# Tuning a minibinder against endoribonuclease YbeY

The target was endoribonuclease YbeY: MTNKNTQITITGDLEGLLFSETDAQLLIDVLSELDQDLRDKIIGKSLNIAFMSSESIHELNTNFLNNDKPTNVLSFPATKEDNAEGILGDVAICPKIIKEESTLQNKLERDHLFHLIVHSLLHLAGFDHKENVEADLMESLEIRALKKIGIANPY

The starting minibinder was: MTKKEKRKLEKELKFEQADKWLERILKEFRKAAKDEEDFEKAKETAMRIYRKEIRLIIEEFEDDEED

A model of the two together, with the target as the first chain:
Amino acid sequence: MTNKNTQITITGDLEGLLFSETDAQLLIDVLSELDQDLRDKIIGKSLNIAFMSSESIHELNTNFLNNDKPTNVLSFPATKEDNAEGILGDVAICPKIIKEESTLQNKLERDHLFHLIVHSLLHLAGFDHKENVEADLMESLEIRALKKIGIANPY
Amino acid sequence: MTKKEKRKLEKELKFEQADKWLERILKEFRKAAKDEEDFEKAKETAMRIYRKEIRLIIEEFEDDEED
């Protein structure tokens, strides 16, 4: 099953954050324009984004090691087999922590959320940050994608 | 307690934590859902994540045990 349009499902309580399937598609599109290999891994694949409480994401994080930054966004990539069948994976996000971090860092909530989604999409595409070279590549892709939509370098 | 007994208890604790997470998230999703169809989509996402948690636990404790 392949489909040019990404099937994007957003679930849970956004707690007043503004984020839509159109926003998610925009982020997929800008990332896809940066690199052909990245495009092949993410375009036209189903994506699920779940917004959950700080308690729920904390419990999830306890069972699932995340050595990335101390953020409360977790990425669950599809298996290689499921990805080939058109499934990108799942993202878990805590809107309360997004709001708190945005306030502490003096960022727009939209900008912070978009950065975390871009970061998650790279993880779903198979990037990790265990090696310095790949971490630098991820950061560069994030900066370039966000610049295309008017969001300042988050680093 | 032996290393084997400690590792068995750790595995059981991780399964309990995954079950507690699932229970909590389904309650949250039920409260947030606008209708039954919306809840069923949310439940599918929760179940996919839960199955990945379970698989990771099984894999972590599948091989030899290390100190």
């Amino acid at each position: 099953m392949t489909n040019k349009n990404t099937q994007i499902t957003i679930t849970g309580d956004l707690e007043g954050l503004l984020f839509s399937e159109t926003d998610a598609q925009l982020l997929i599109d800008v990332l896809s324009e940066l690199d052909q290999d990245l495009r092949d891994k993410i375009i036209g694949k189903s994506l699920n984004i779940a917004f959950m409480s700080s308690e729920s994401i904390h419990e999830l994080n306890t069972n699932f090691l995340n050595n990335d930054k101390p953020t409360n966004v977790l990425s669950f990539p599809a298996t290689k087999e499921d990805n080939a069948e058109g499934i990108l994976g799942d993202v878990a996000i805590c809107p309360k922590i997004i709001k708190e971090e945005s306030t502490l860092q003096n960022k727009l909530e939209r900008d912070h959320l978009f950065h975390l989604i871009v970061h998650s999409l790279l993880h779903l595409a198979g990037f990790d940050h265990k090696e310095n070279v790949e971490a630098d590549l991820m950061e560069s892709l994030e900066i370039r994608a966000l610049k295309k939509i008017g969001i300042a370098n988050p680093y | 307690m032996t290393k084997k007994e400690k590792r068995k208890l750790e595995k059981e604790l991780k399964f309990e934590q995954a079950d507690k997470w699932l229970e909590r998230i389904l309650k949250e999703f039920r409260k947030a859902a606008k209708d039954e169809e919306d809840f069923e989509k949310a439940k599918e996402t929760a179940m996919r994540i839960y199955r990945k948690e379970i698989r990771l636990i099984i894999e972590e404790f599948e091989d030899d045990e290390e100190d």

All structures and binding effects described here were computed, and none has been tested by experiment.

## Polar contacts along helices 1 and 2

The A18L+A32S+T45S design was built from the starting sequence, which served as the template. Binder Ala18 had grazed target Asn63, Ala32 had rested on target Gly12 and Asp13, and Thr45 had just reached target Asn48, Ala50 and Asp90. The variant was predicted to be the weaker binder and was dropped. Leu18 met target Phe64, Ser32 kept the alanine's neighbors, and Ser45 hydrogen-bonded to Asn48, but contacts elsewhere lapsed, including binder Lys52 against target Phe76. Those losses may have outweighed the gains, though no single replacement could be blamed.

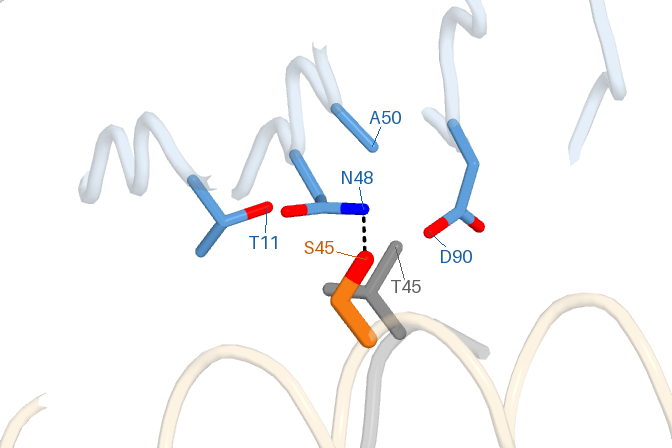
T45S beside target Thr11, Asn48, Ala50 and Asp90, with the old side chain gray, the new one orange and the target's residues blue. Here and below, any dashes link polar atoms that lie close in one sampled model; the description keeps to bonds found in a majority of the models.

In K20S+E28D+R48Q, binder Lys20 had only skimmed target Glu59, whereas Glu28 had hydrogen-bonded to target Ser53 and Ser56, and Arg48 had bonded to target Asn48 and formed a salt bridge with Asp90. Upon these replacements, the complex was predicted to form far less readily. Ser20 bonded to Glu59, but the shorter Asp28 held only Ser56, and neutral Gln48 held only Asn48. Losing the Ser53 bonds, the salt bridge or both probably did the damage.

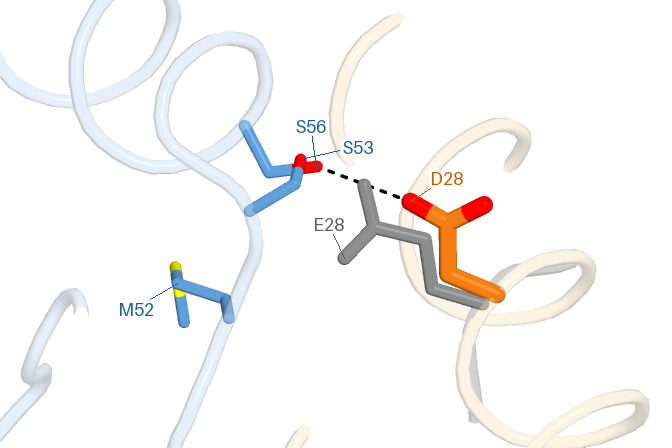
E28D with target Met52, Ser53 and Ser56.

The binder was next altered by T45S alone, removing a methyl group from the threonine that lay loosely by target Asn48, Ala50 and Asp90. Its modeled grip stayed about as it was, so the template stood. Ser45 hydrogen-bonded to target Thr11 and Asn48, while binder Arg48 lost its own bond to Asn48, which suggested a trade of polar contacts with little net profit.

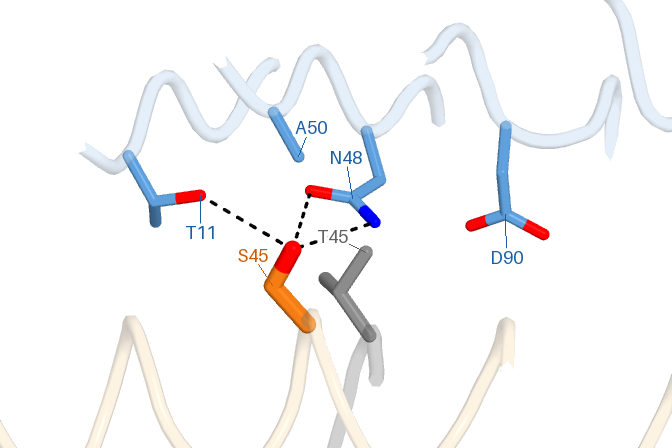
T45S among target Thr11, Asn48, Ala50 and Asp90.

K14V+R24K+A32Q ran along helix 1. Binder Lys14 had brushed target Thr62 and Asn63, Arg24 had lain across target Glu55, Ser56 and Glu59, pairing with the last, and Ala32 had faced target Gly12 and Asp13. According to the structural model, binding fell sharply. Val14 remained peripheral, Lys24 kept the salt bridge but covered less surface, and Gln32 bonded to the Asp13 backbone. Binder Leu56 lost target Phe64, and Arg48 lost its bond to target Asn48, so the binder may have sat differently, through which replacement was unclear.

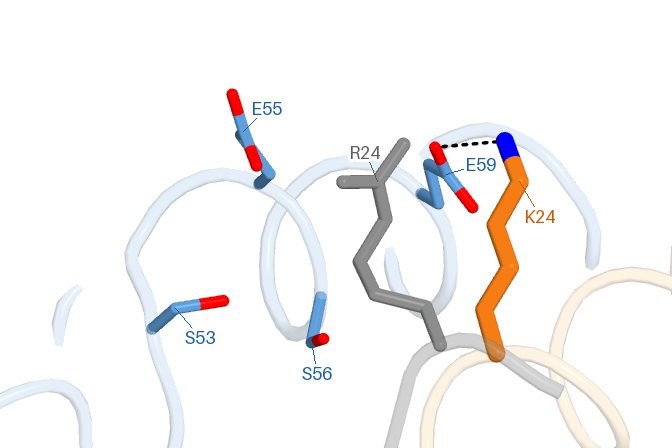
R24K with target Ser53, Glu55, Ser56 and Glu59.

## Around target Asn63

Q17N shortened binder Gln17, which had made only glancing contact with target Asn63. Once it was made, the binder was expected to grip about as tightly as the template, and it was not kept. Asn17 hydrogen-bonded to Asn63 and to the backbone of target Glu59. Such bonds at the edge of an interface may earn little, since water makes similar ones.

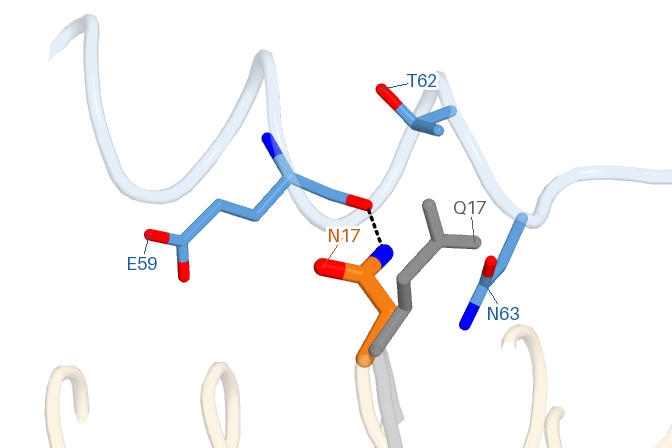
Q17N near target Glu59, Thr62 and Asn63.

The E53Q design was built from the same template, in which binder Glu53 had leaned on target Leu60 and hydrogen-bonded to Asn63. Toward the target it was the stronger binder by prediction, and it became the new template. Gln53 lay against both Leu60 and target Phe64, although the Asn63 bond was absent. An amide costs less to strip of water than a carboxylate, which likely suited this hydrophobic patch.

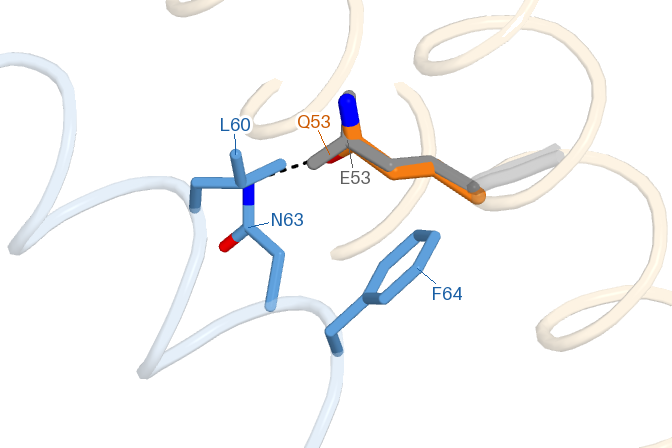
E53Q with target Leu60, Asn63 and Phe64.

## The binding face of helix 1

A32K put a long cationic side chain where binder Ala32 had nestled against target Gly12 and Asp13. With this replacement, the complex was computed to form much less readily. Lys32 made a salt bridge with Asp13 but gave up Gly12. A glycine lets a helix approach closely, and that fit apparently mattered more than an ion pair. The setbacks with serine and glutamine here agreed with a preference for alanine, though both had come with other replacements.

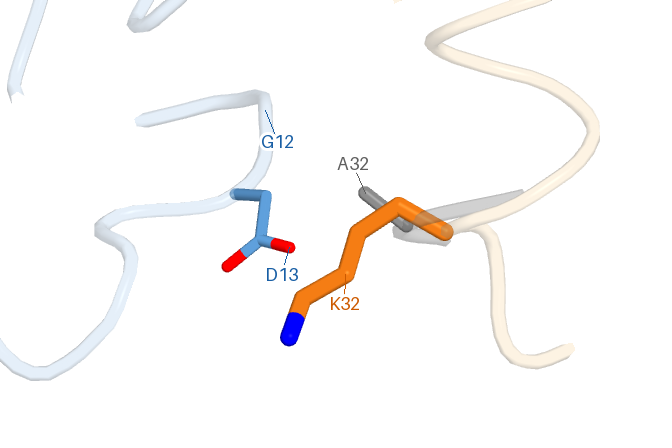
A32K beside target Gly12 and Asp13.

The binder was then altered by R24K alone, exchanging the arginine that had spanned target Glu55, Ser56 and Glu59. Its predicted hold was essentially unchanged, and arginine stayed. Lys24 formed salt bridges with both glutamates while covering less of the target helix. Either positive side chain seemed to serve, making R24K an unlikely sole cause of the drop with K14V+R24K+A32Q.

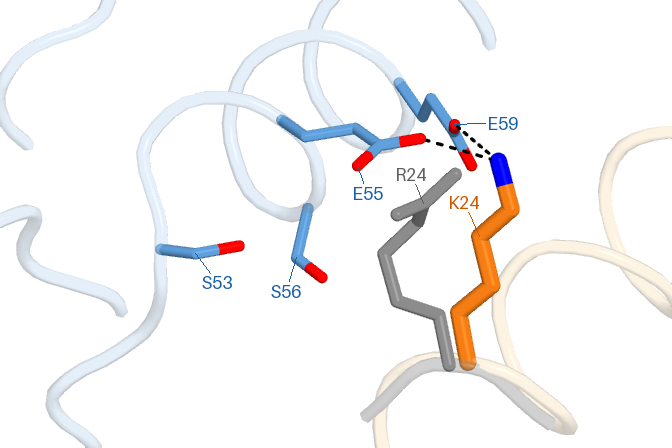
R24K opposite target Ser53, Glu55, Ser56 and Glu59.

I25V trimmed a carbon from binder Ile25, which had sat against target Met52. In the model, this left binding about the same, and the template was retained. Val25 still reached Met52, so the extra carbon was probably dispensable.

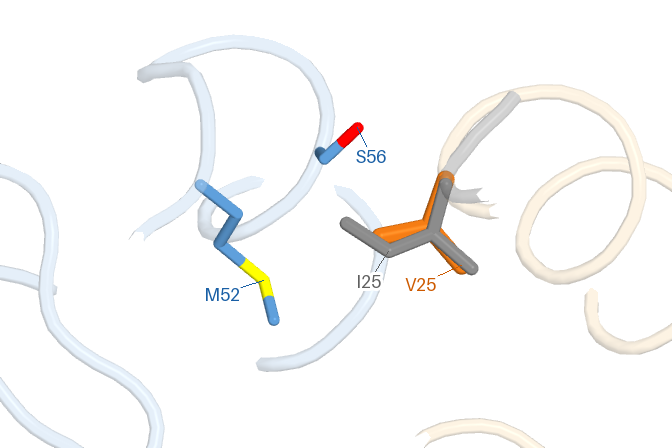
I25V with target Met52 and Ser56.

## Helix 2 across target Asp90 and Phe76

T45S+I49M+L56V reshaped helix 2. In the template, binder Thr45 had rested on target Asp90, Ile49 on target Leu60, Phe76 and Asp90, and Leu56 on target Phe64. Once these replacements were made, the binder was expected to grip more tightly, and all three joined E53Q in the template.

Ser45 hydrogen-bonded to target Asn48 and Asp90, Met49 exchanged Leu60 for target Met52 while keeping its other neighbors, and Val56 still met Phe64. Binder Gln53 also settled against target Asn63. An unbranched, flexible methionine may have followed this surface better than isoleucine. T45S had been neutral by itself on the starting sequence, but the other two were never isolated, so the credit belonged to the combination.

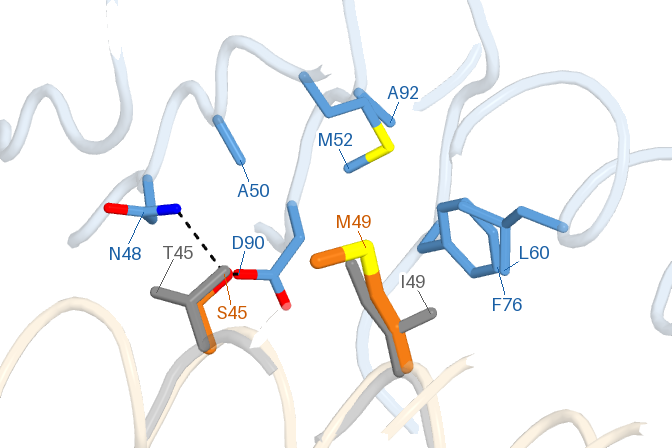
I49M and T45S with target Asn48, Met52, Leu60, Phe76 and Asp90.

## Helix 1 around target Met52 and Ser53

The Q17N+R24K+I25V design combined replacements that had each been neutral. The backbone of binder Gln17 had bonded to target Asn63, Arg24 had paired with target Glu59, and Ile25 had touched target Met52. It was predicted to be neither stronger nor weaker than the template and was set aside. Each of those contacts survived, which probably explained why pooling the replacements changed so little.

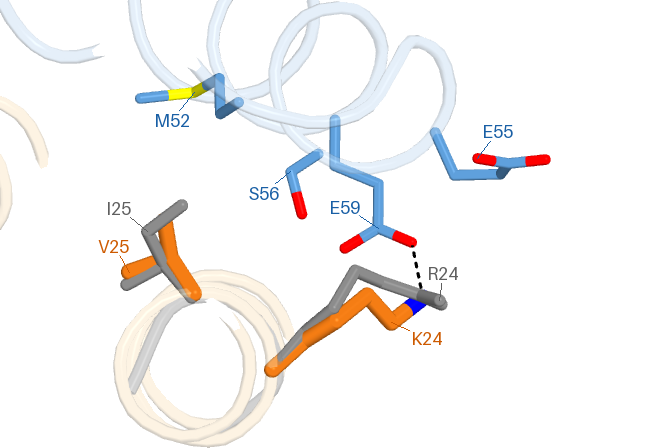
R24K and I25V with target Met52, Glu55, Ser56 and Glu59.

R24K was also made singly on this template, where binder Arg24 still lay over target Glu55, Ser56 and Glu59. The modeled complex formed about as readily, and the template stayed. Lys24 again paired with both glutamates, perhaps offsetting its lost contact with Ser56 and a looser fit of binder Glu28 against target Ser53.

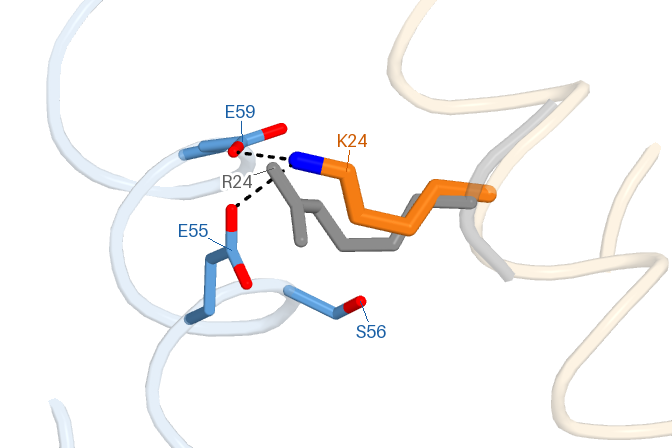
R24K alongside target Glu55, Ser56 and Glu59.

The binder was altered next by I25L+F29L+R55Y. Its Ile25 had met target Met52, Phe29 had covered target Gly12 and Ala50, and Arg55 had scarcely reached target Thr79. The predicted grip was greatly loosened. Leu25 kept Met52, but Leu29 only grazed Gly12, and Tyr55 found no consistent partner. Losing the flat aromatic ring over two small target residues was the most plausible cause, although F29L was not tested alone.

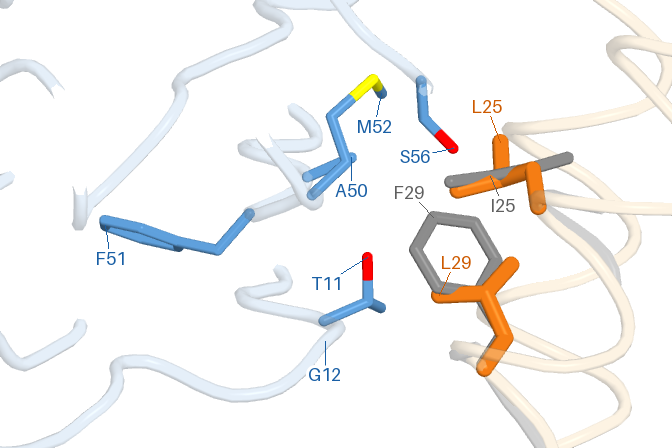
F29L and I25L with target Thr11, Gly12, Ala50 and Met52.

K20F+I25N+E28F replaced binder Lys20, on the fringe of target Glu59, along with Ile25, against target Met52, and Glu28, bonded to target Ser53 and Ser56. According to the model, binding decreased greatly. The binder could not be placed reliably, so no new contacts could be read. Phenylalanine cannot make the glutamate's hydrogen bonds, and asparagine is a poor partner for methionine; either could have contributed.

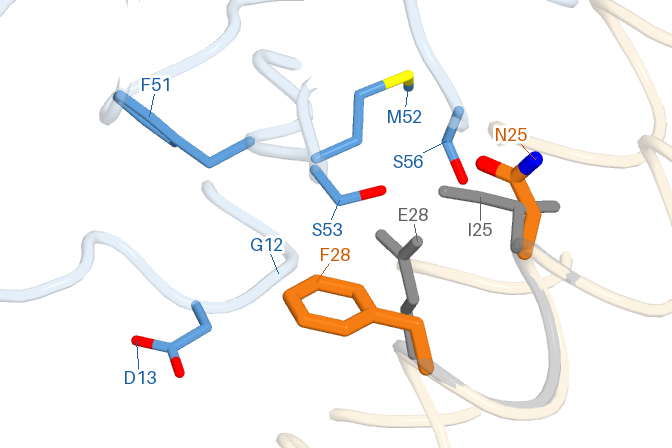
E28F and I25N, superimposed on the template's pose, with target Met52, Ser53 and Ser56.

I25V was repeated by itself on the current template, again shortening the binder's isoleucine beside target Met52. With it in place, the binder was expected to hold about as tightly as before, and isoleucine was retained. Val25 preserved the contact, reinforcing the impression that a modest aliphatic side chain sufficed.

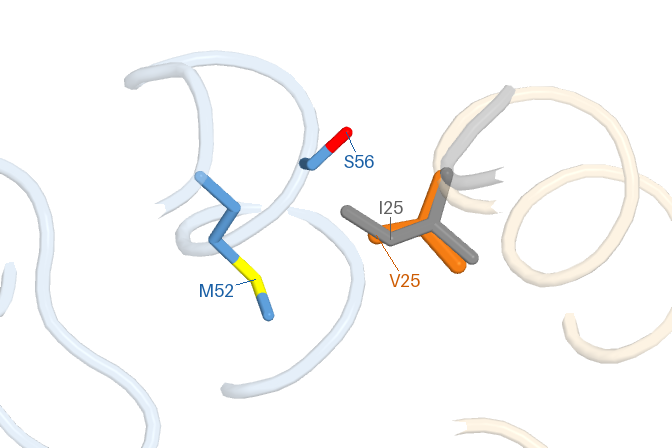
I25V next to target Met52 and Ser56.

## The surface beneath binder residue 49

The M49F design put a ring where binder Met49 had contacted target Met52, Phe76 and Asp90. It was computed to be neither the stronger nor the weaker binder, so methionine stayed. Phe49 kept those neighbors and added target Ala50, Leu60, Val91 and Ala92. However, binder Phe29 lost Ala50, and Ser45 lost its bond to Asp90. The ring may have gained its contacts at its neighbors' expense.

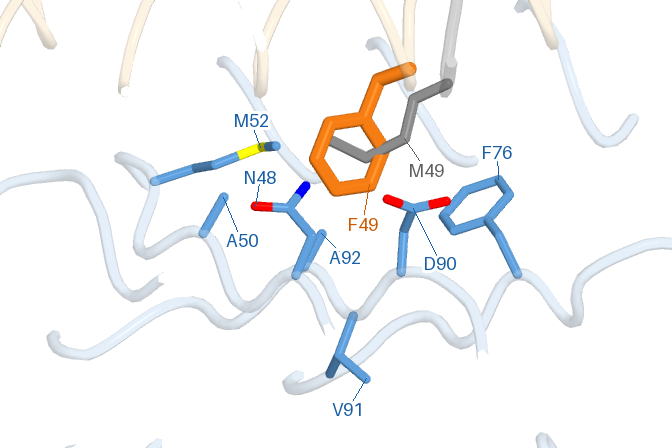
M49F with target Ala50, Met52, Phe76, Asp90, Val91 and Ala92.

M49N placed a short amide at the same binder position, facing target Met52, Phe76 and Asp90. Upon this replacement, the complex was predicted to form far less readily. The model gave no dependable arrangement to inspect. Since isoleucine, methionine and phenylalanine had all been accommodated, the site seemed flexible about shape but dependent on hydrophobic bulk.

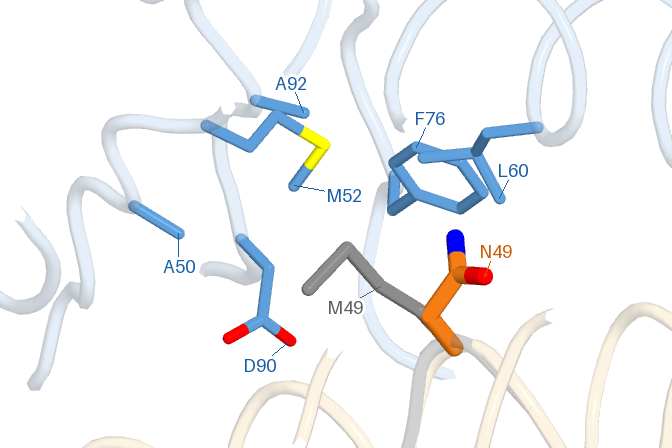
M49N, overlaid on the template's pose, with target Met52, Leu60, Phe76 and Asp90.

## Binder Glu28 and the target serines

The binder was altered by I25R+E28R+R48H, where its Ile25 had adjoined target Met52, Glu28 had bonded to target Ser53 and Ser56, and Arg48 had paired with target Asp90. Its computed grip was thereby much weakened. No trustworthy binding geometry emerged, leaving only chemical inference: the design put a charge at a hydrophobic contact, swapped a hydrogen-bond acceptor for a donor, and offered Asp90 a shorter, mostly neutral partner.

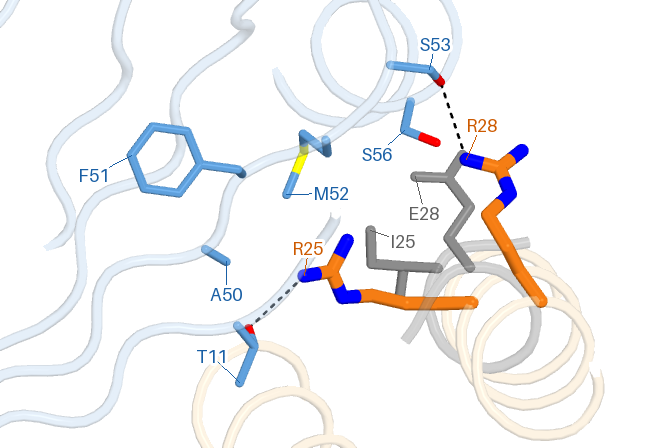
E28R and I25R with target Ala50, Phe51, Met52, Ser53 and Ser56.

In K20G+E28L+V56F, binder Lys20 had lightly brushed target Glu59, Glu28 had held the target serines, and Val56 had abutted target Phe64. The model indicated a large decrease in binding, and the template stood. Placement was again too uncertain to assign contacts. Glycine may have destabilized helix 1 and phenylalanine may have crowded Phe64, but leucine also removed the carboxylate at position 28. Every design lacking Glu28 fared far worse, though always in company with other replacements.

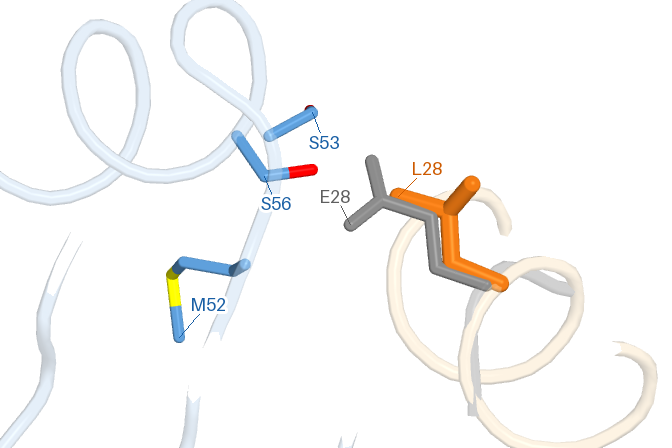
E28L, mapped onto the template's pose, with target Met52, Ser53 and Ser56.

## The interface as a whole

The best design carried T45S+I49M+E53Q+L56V. It was predicted to bind better than the starting minibinder, with a confidently modeled interface.

Its sequence was: MTKKEKRKLEKELKFEQADKWLERILKEFRKAAKDEEDFEKAKESAMRMYRKQIRVIIEEFEDDEED

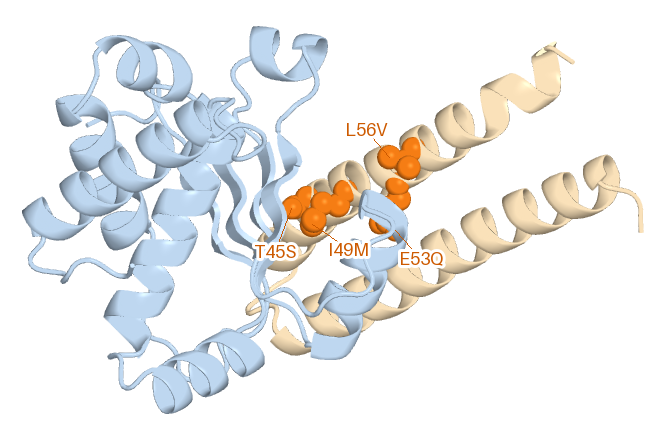
The whole final complex, with the target pale blue, the binder pale orange and side chains that differ from the start as orange spheres.

On binder helix 2, the predictions favored a sizable hydrophobic residue at position 49, methionine or phenylalanine, against target Met52 and Phe76, and neutral glutamine over glutamate at 53, beside target Leu60. Ser45, bonding to target Asn48 and Asp90, and Val56, on target Phe64, were favored together with Met49. Arg48 appeared worth keeping for its salt bridge to Asp90.

On helix 1, they favored alanine at 32 against target Gly12, isoleucine or valine at 25 against target Met52, and arginine or lysine at 24 opposite target Glu55 and Glu59. Glutamate at 28, long enough to reach target Ser53 as well as Ser56, and the ring of Phe29 also looked important, although, as with Arg48, the evidence came from combined replacements. Binder Trp21 lay across target Ser56, Glu59 and Leu60 but was never varied.

The predictions argued against a long side chain at binder position 32, a small polar one at 49, and combinations that removed Glu28, Phe29 or Arg48. Added hydrogen bonds or salt bridges at the rim did not by themselves improve predicted binding.